# Fitting a nanobody to an acidic, partly oily surface

A surface that mixes carboxylates with exposed hydrophobic side chains poses a chemical problem: a binder must cover the oily groups without burying the charges unpaired. This largely helical site, on a carrier domain-containing protein from Pseudonocardiaceae, is such a surface.

Target sequence: MPTPAFDSILLRHLRFAPDGQPLEPDASLRELGLDSMRSVELLFDLEDHYQVTLDEEALNAATFATPRSLYDAVLRAGGSESGALAS

Starting nanobody: QVQLQESGGGLVQAGGSLRLSCAASGRIDPNDAMGWFRQAPGKEREFVAAILHNGGFTNYADSVKGRFTISRDNAKNTVYLQMNSLKPEDTAVYYCAARDRGTYLSQAKYWGQGTQVTVSS

Predicted structure:
Amino acid sequence: MPTPAFDSILLRHLRFAPDGQPLEPDASLRELGLDSMRSVELLFDLEDHYQVTLDEEALNAATFATPRSLYDAVLRAGGSESGALAS
Amino acid sequence: QVQLQESGGGLVQAGGSLRLSCAASGRIDPNDAMGWFRQAPGKEREFVAAILHNGGFTNYADSVKGRFTISRDNAKNTVYLQMNSLKPEDTAVYYCAARDRGTYLSQAKYWGQGTQVTVSS
Repeated sequence: MPTPAFDSILLRHLRFAPDGQPLEPDASLRELGLDSMRSVELLFDLEDHYQVTLDEEALNAATFATPRSLYDAVLRAGGSESGALAS
Repeated sequence: QVQLQESGGGLVQAGGSLRLSCAASGRIDPNDAMGWFRQAPGKEREFVAAILHNGGFTNYADSVKGRFTISRDNAKNTVYLQMNSLKPEDTAVYYCAARDRGTYLSQAKYWGQGTQVTVSS
């Protein structure tokens, strides 16, 4: 389940994110305005914040499909909220 | 210091192919990002392609997906852009960029001088 800290990073990269409303974990990120350049920049922010590197198996279209799938990829790479840098 | 030098631009007919090279002098972290941007006359510079994680992740602008391929040769400290099925709309100056940590590729510290690609009909 994505956390508020994760969602705040993600929201910086969504063109059409809901104002003042929680981000649905299974919402389509493409429909919320995540394009190819924004995906690269989001990856930078997540890897810096959680101090992880997503590998080739994690870096695919399915991973970037929803907040849940992307958050799960961060966790599988060894990220945790307790080990994350303050953003 | 990192210096980037693009090469391989030129004049080509529509449907043709070109391969751009970006040679880096100095040290670049192979897990960090390098990429290509382009700027047509009278337009804003736009993203074309990025490569990071020692070549394990590539990403492309929608307008070039399926036609362009970014790659890197870490032994030569060089990034390539293979451009196939070229269209007149691809005419632009192509710039190589290298990210340093803490910035986005679009705001990269290191940029090349650019190489002209002209696609005639």

All structures and outcomes here are computed, not measured. Each round makes replacements in the template, the best nanobody so far, beginning with a design that cannot be placed reliably on the target. Numbering is sequential along each chain and follows no antibody scheme.

## Round 1

A33→V in CDR1 and G56→H in CDR2 rank worse than the template. Both add bulk at small residues, but neither design has a dependable binding mode, so contacts cannot explain the decline.

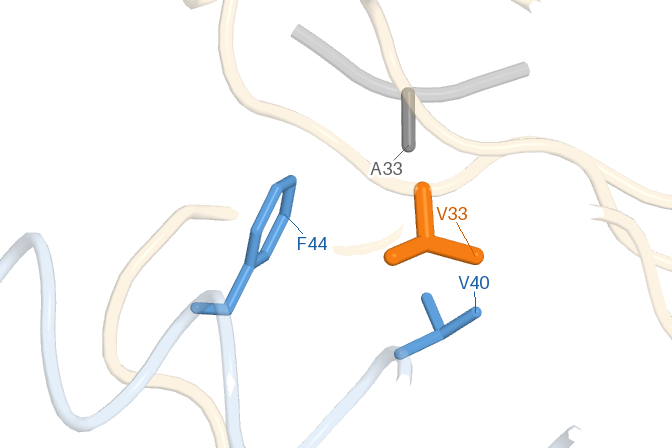
A33→V near target V40 and F44, with the old side chain gray, the new one orange and target residues blue. Throughout, dashed lines are the polar contacts of just the one model drawn; some don't hold up in repeat predictions, and the text doesn't count them.

## Round 2

D29→F in CDR1, paired with G56→V, is predicted to be deleterious. The loops become more hydrophobic, yet the nanobody's placement stays uncertain, leaving no contacts to interpret.

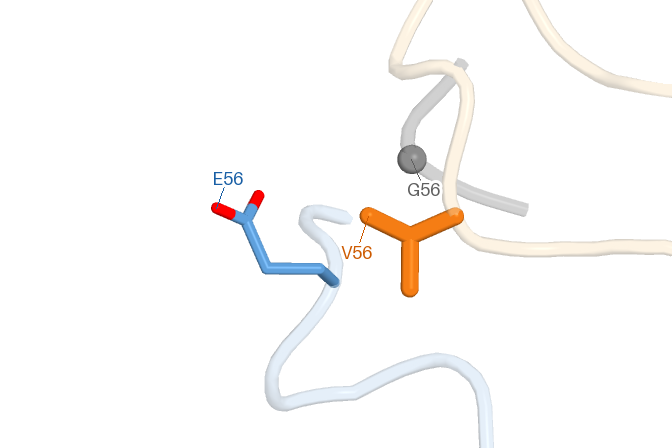
G56→V beside target E56.

## Round 3

N59→Y in CDR2 and R99→Y in CDR3 are predicted to diminish binding. Trading an amide and a positive charge for aromatic rings produces no defined interface, and the starting design remains the template.

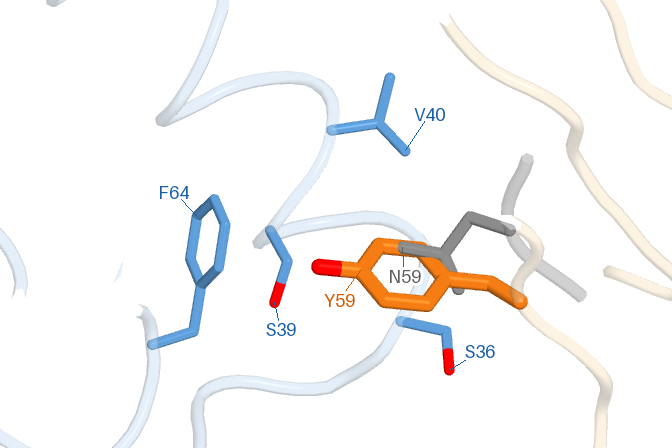
N59→Y with target S36, S39, V40 and F64.

## Round 4

With A33→G and M34→F in CDR1 and L52→N in CDR2, the design ranks far better. A well-defined complex appears, in which binder N52 hydrogen-bonds to target E47 and the backbone of target L54. Binder G33 grazes target F44, while binder F34 makes no consistent target contact.

Asparagine's amide can satisfy polar groups that leucine's side chain cannot. Glycine may leave room for the target's ring, and phenylalanine may support the loop from within. Their separate contributions are unknown, and all three enter the template.

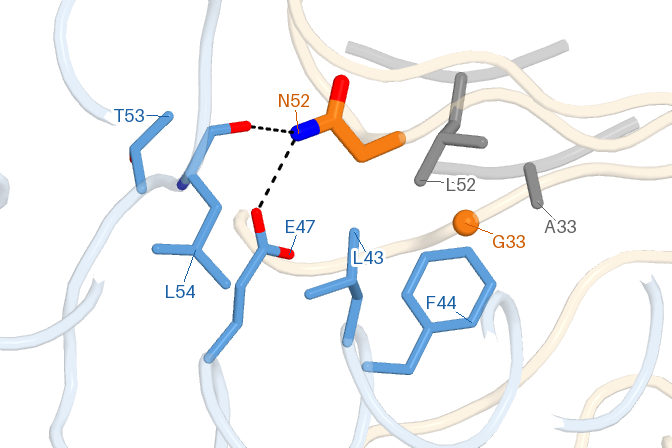
L52→N and A33→G with target L43, F44, E47, T53 and L54.

## Round 5

The CDR2 replacements A50→L, F57→L and N59→S are expected to reduce affinity sharply. In the template, all three positions rest against target V40. Binder F57 also meets target L43 and L59, and binder N59 hydrogen-bonds to the backbone of target S36. The variant has no reliable placement, perhaps because leucine crowds position 50 while the other two side chains lose reach.

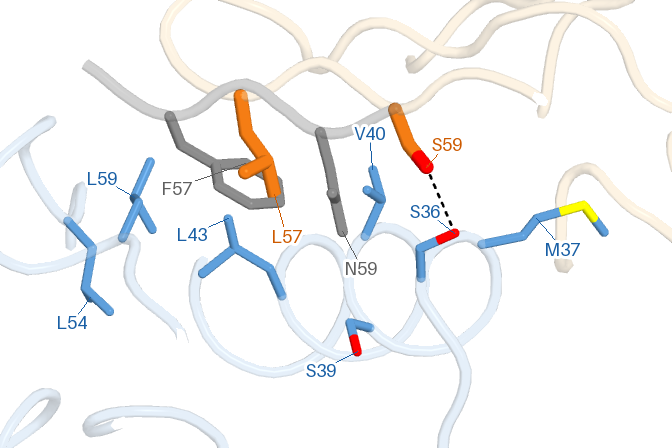
F57→L and N59→S facing target S36, V40, L43 and L59.

## Round 6

A50→S, N52→S and G56→N rank far worse. The binding mode becomes uncertain. Serine at 50 would put a hydroxyl against nonpolar target V40, and serine at 52 may be too short to bridge target E47 and L54. Binder G56 only skims target L54, D55 and E56, so its value may lie in backbone flexibility.

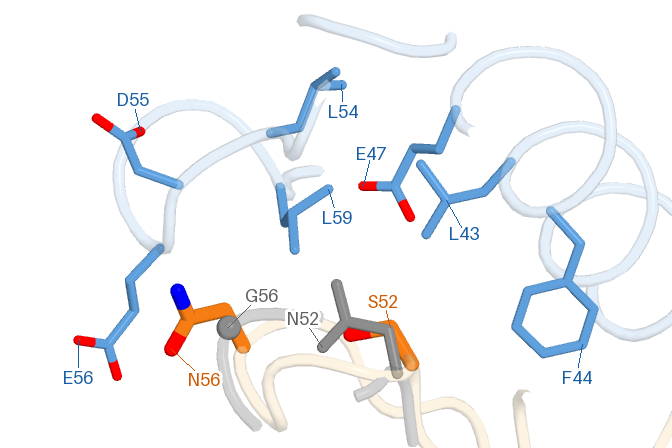
N52→S and G56→N near target E47, L54, D55 and E56.

## Round 7

Combining G33→S with Y104→H in CDR3 is predicted to be strongly deleterious. The template's Y104 lies against target H13 and E41, whereas the variant has no settled position. Histidine's smaller ring may cover that patch less well, and serine may crowd target F44.

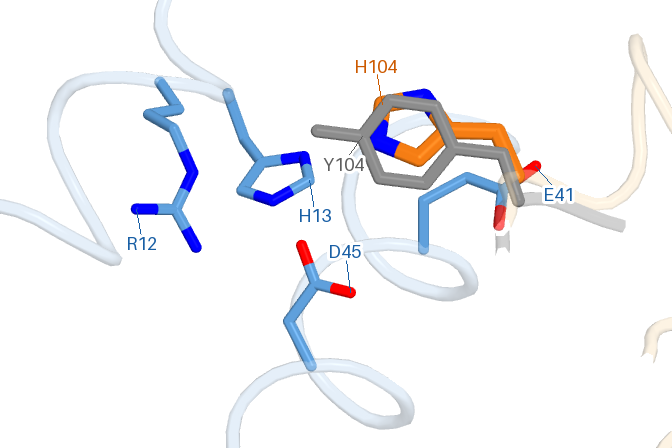
Y104→H with target R12, H13, E41 and D45.

## Round 8

A variant carrying G102→I and L105→R in CDR3 is predicted to bind much more weakly. In the template, the backbones of G102 and L105 hydrogen-bond to target D48 and E41 respectively, and the leucine leans on target F44. No trustworthy complex remains. Arginine might seem suited to an acidic target, but here it displaces a hydrophobic contact, while branched isoleucine may strain the loop.

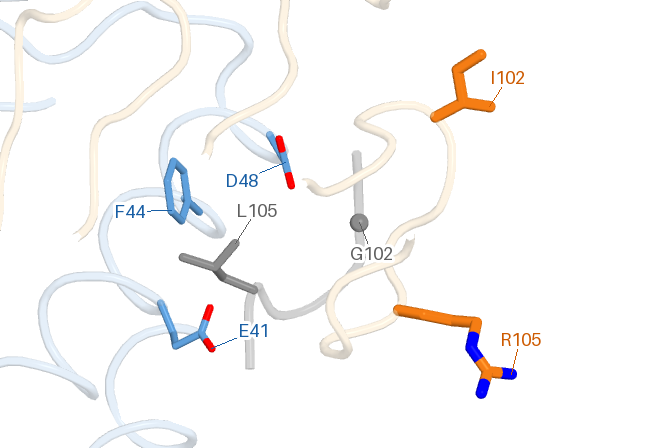
L105→R and G102→I laid onto the template's pose, with target E41, F44 and D48.

## Round 9

N52→S and G56→I are predicted to diminish binding greatly. As in round 6, the interface loses definition, this time with binder A50 intact. Losing the amide's bonds to target E47 and L54 is a plausible cause, but both rounds also remove the glycine at 56.

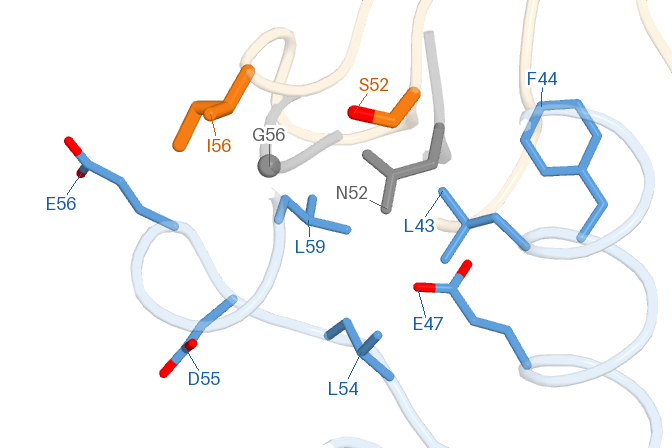
N52→S and G56→I near target E47, L54, D55 and E56.

## Round 10

N52→Q together with Y104→L ranks far worse. Here the complex stays interpretable. Binder Q52 keeps a hydrogen bond to target E47 and touches target L43, but lacks the bond to the target L54 backbone. Binder L104 still meets target E41 but no longer H13.

Nearby, binder H53 loses its hydrogen bond and packing with target T53, and binder L105 loses contact with target F44. This suggests that a longer amide, a missing ring or both can shift neighboring residues too.

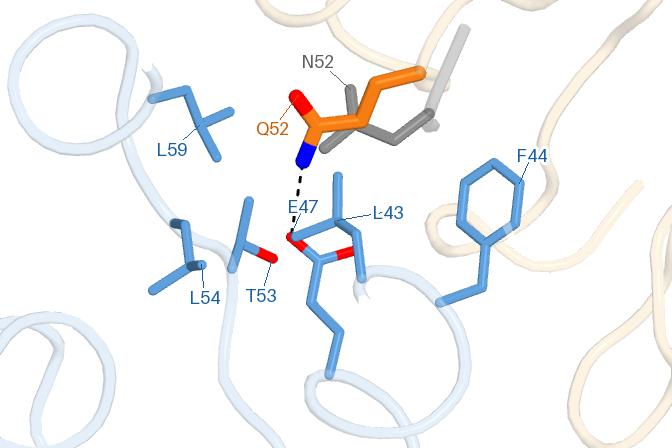
N52→Q among target L43, F44, E47, T53 and L54.

## Round 11

A50→S and the CDR3 replacement S106→F are expected to reduce affinity substantially. The template's S106 hydrogen-bonds to target E41 through both backbone and hydroxyl. Phenylalanine would remove that hydroxyl and set a bulky ring beside a carboxylate, while serine at 50 again brings polarity to target V40. Either could explain why the variant cannot be placed with confidence.

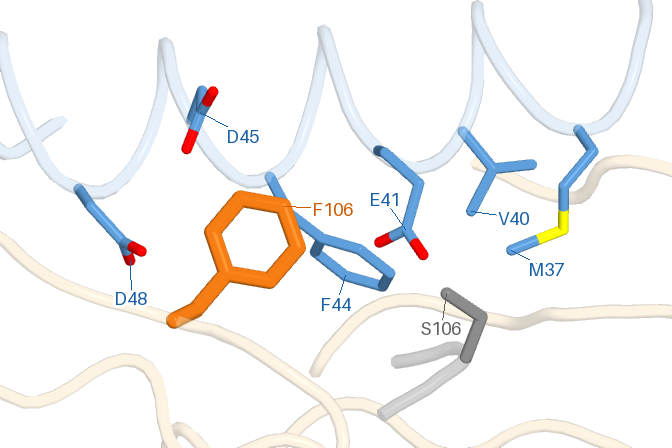
S106→F laid onto the template's pose, with target M37, V40, E41 and F44.

## Round 12

G56→L and L105→V are predicted to be highly deleterious. The bound arrangement is again unclear. Valine is hydrophobic but shorter than leucine, so it may miss target F44 or disturb the backbone bond to target E41. Leucine at 56 may restrict the CDR2 turn.

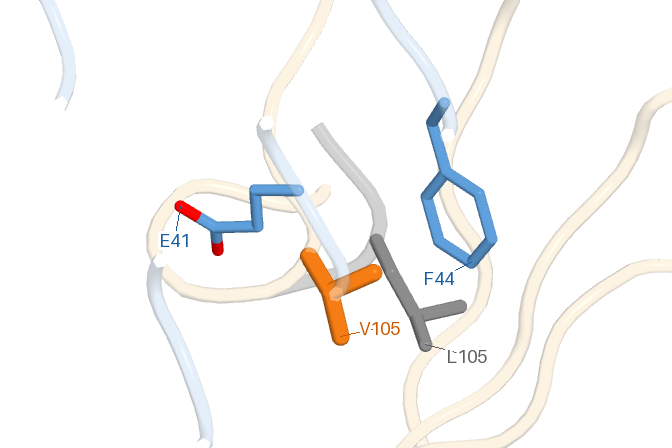
L105→V beside target E41 and F44.

## Round 13

With N59→D and Y104→I, the nanobody ranks far worse. It has no dependable orientation on the target. Unlike asparagine, an aspartate side chain cannot donate a hydrogen bond to the backbone of target S36, and it brings negative charge to an acidic site. Isoleucine lacks the flat ring that meets target H13 and E41. Both changes may contribute.

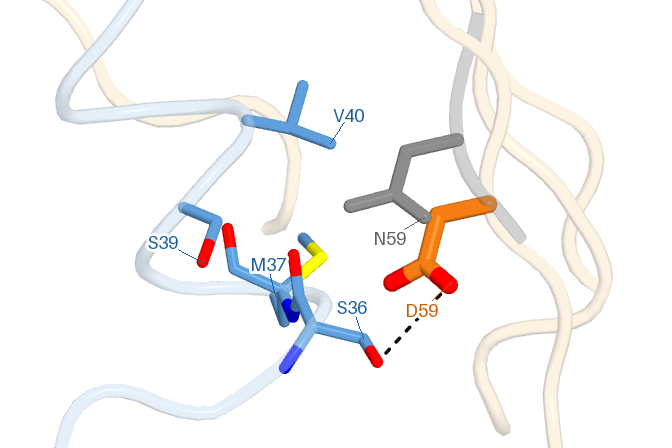
N59→D with target S36, M37, S39 and V40.

## Round 14

D32→Y in CDR1 and D100→E in CDR3 are predicted to boost binding. Neither position consistently touches the target before or after, although binder L105 gains contact with target M37. Direct contacts therefore do not explain the gain, which may reflect altered loop shape or reduced negative charge. Both replacements join the template.

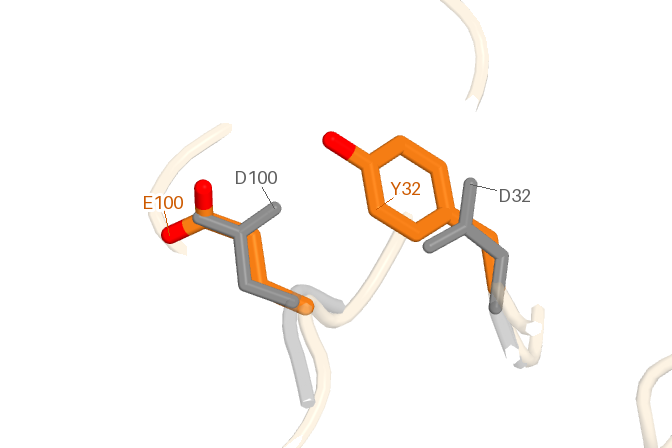
D32→Y and D100→E, with no target residue close enough to be drawn.

## Round 15

I28→T in CDR1 and G102→Y are expected to enhance affinity. Binder Y102 keeps the backbone hydrogen bond to target D48 and adds packing against target D48 and L85. Position 28 has no lasting target contact in either form.

The added packing is the likelier cause, though it is not isolated. Tyrosine does not branch next to the backbone, so it may suit this loop better than the isoleucine of round 8. Both replacements are carried forward.

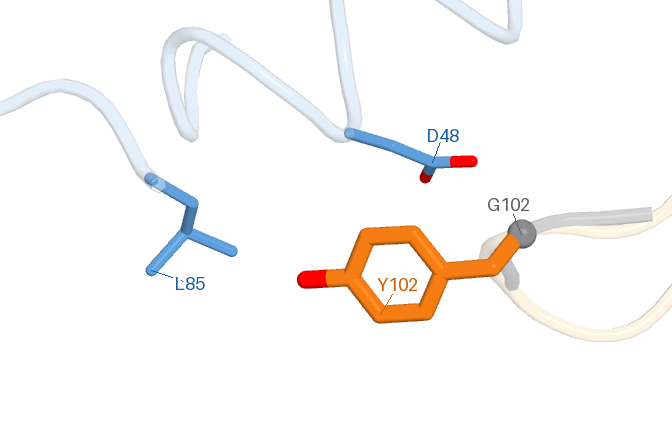
G102→Y with target D48 and L85.

## Round 16

F57→L and L105→F give a variant predicted to bind far more weakly. The template's F57 spans target V40, L43, L59 and F64, while its L105 nestles against target M37 and F44. Exchanging them preserves hydrophobicity, yet no well-defined complex results. Leucine may underfill the first patch, and phenylalanine may overfill the second.

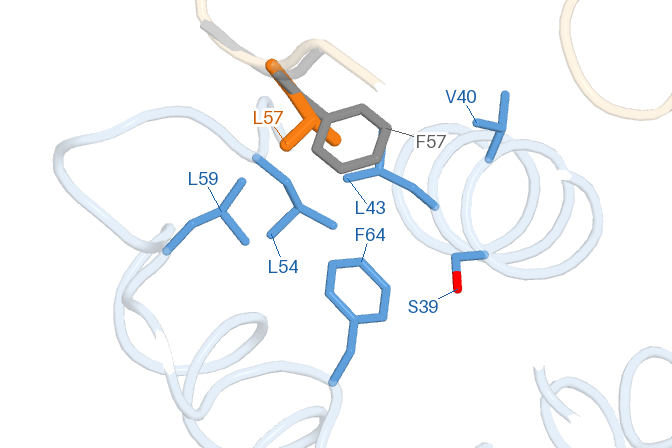
F57→L laid onto the template's pose, with target V40, L43, L59 and F64.

## What the predictions favor

The best design is the template from round 15, which ranks far better than the start and has a confidently modelled interface. It carries I28→T, D32→Y, A33→G, M34→F, L52→N, D100→E and G102→Y.

Final sequence: QVQLQESGGGLVQAGGSLRLSCAASGRTDPNYGFGWFRQAPGKEREFVAAINHNGGFTNYADSVKGRFTISRDNAKNTVYLQMNSLKPEDTAVYYCAARERYTYLSQAKYWGQGTQVTVSS

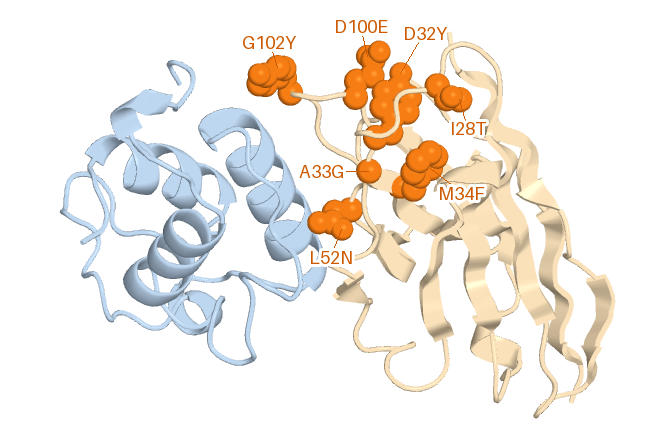
The final complex, with the target pale blue, the binder pale orange and side chains that differ from the start as orange spheres.

The predictions favor closely fitted nonpolar side chains over target M37, V40, L43 and F44. The binder supplies framework F37 and F47, a small A50, an aromatic F57 and a mid-sized L105. Its tyrosines at 102 and 104 extend the packing to target L85 and H13 respectively.

Around this core, the favored design pairs polar groups precisely. Binder N52 links target E47 with the target L54 backbone, while binder H53, N54, N59 and S106 hydrogen-bond to target T53, D55, S36 and E41 respectively. Binder R99 and R101 form salt bridges with target D48, and R99 also lies against target F44.

Because replacements always come in groups, rules for single positions remain inferences. Still, the predictions favor keeping glycine at binder positions 33 and 56 and asparagine at 52 and 59. They argue against bulk or polarity at 50, removing the rings at 57 or 104, resizing or charging 105, and placing a large hydrophobic side chain at 106.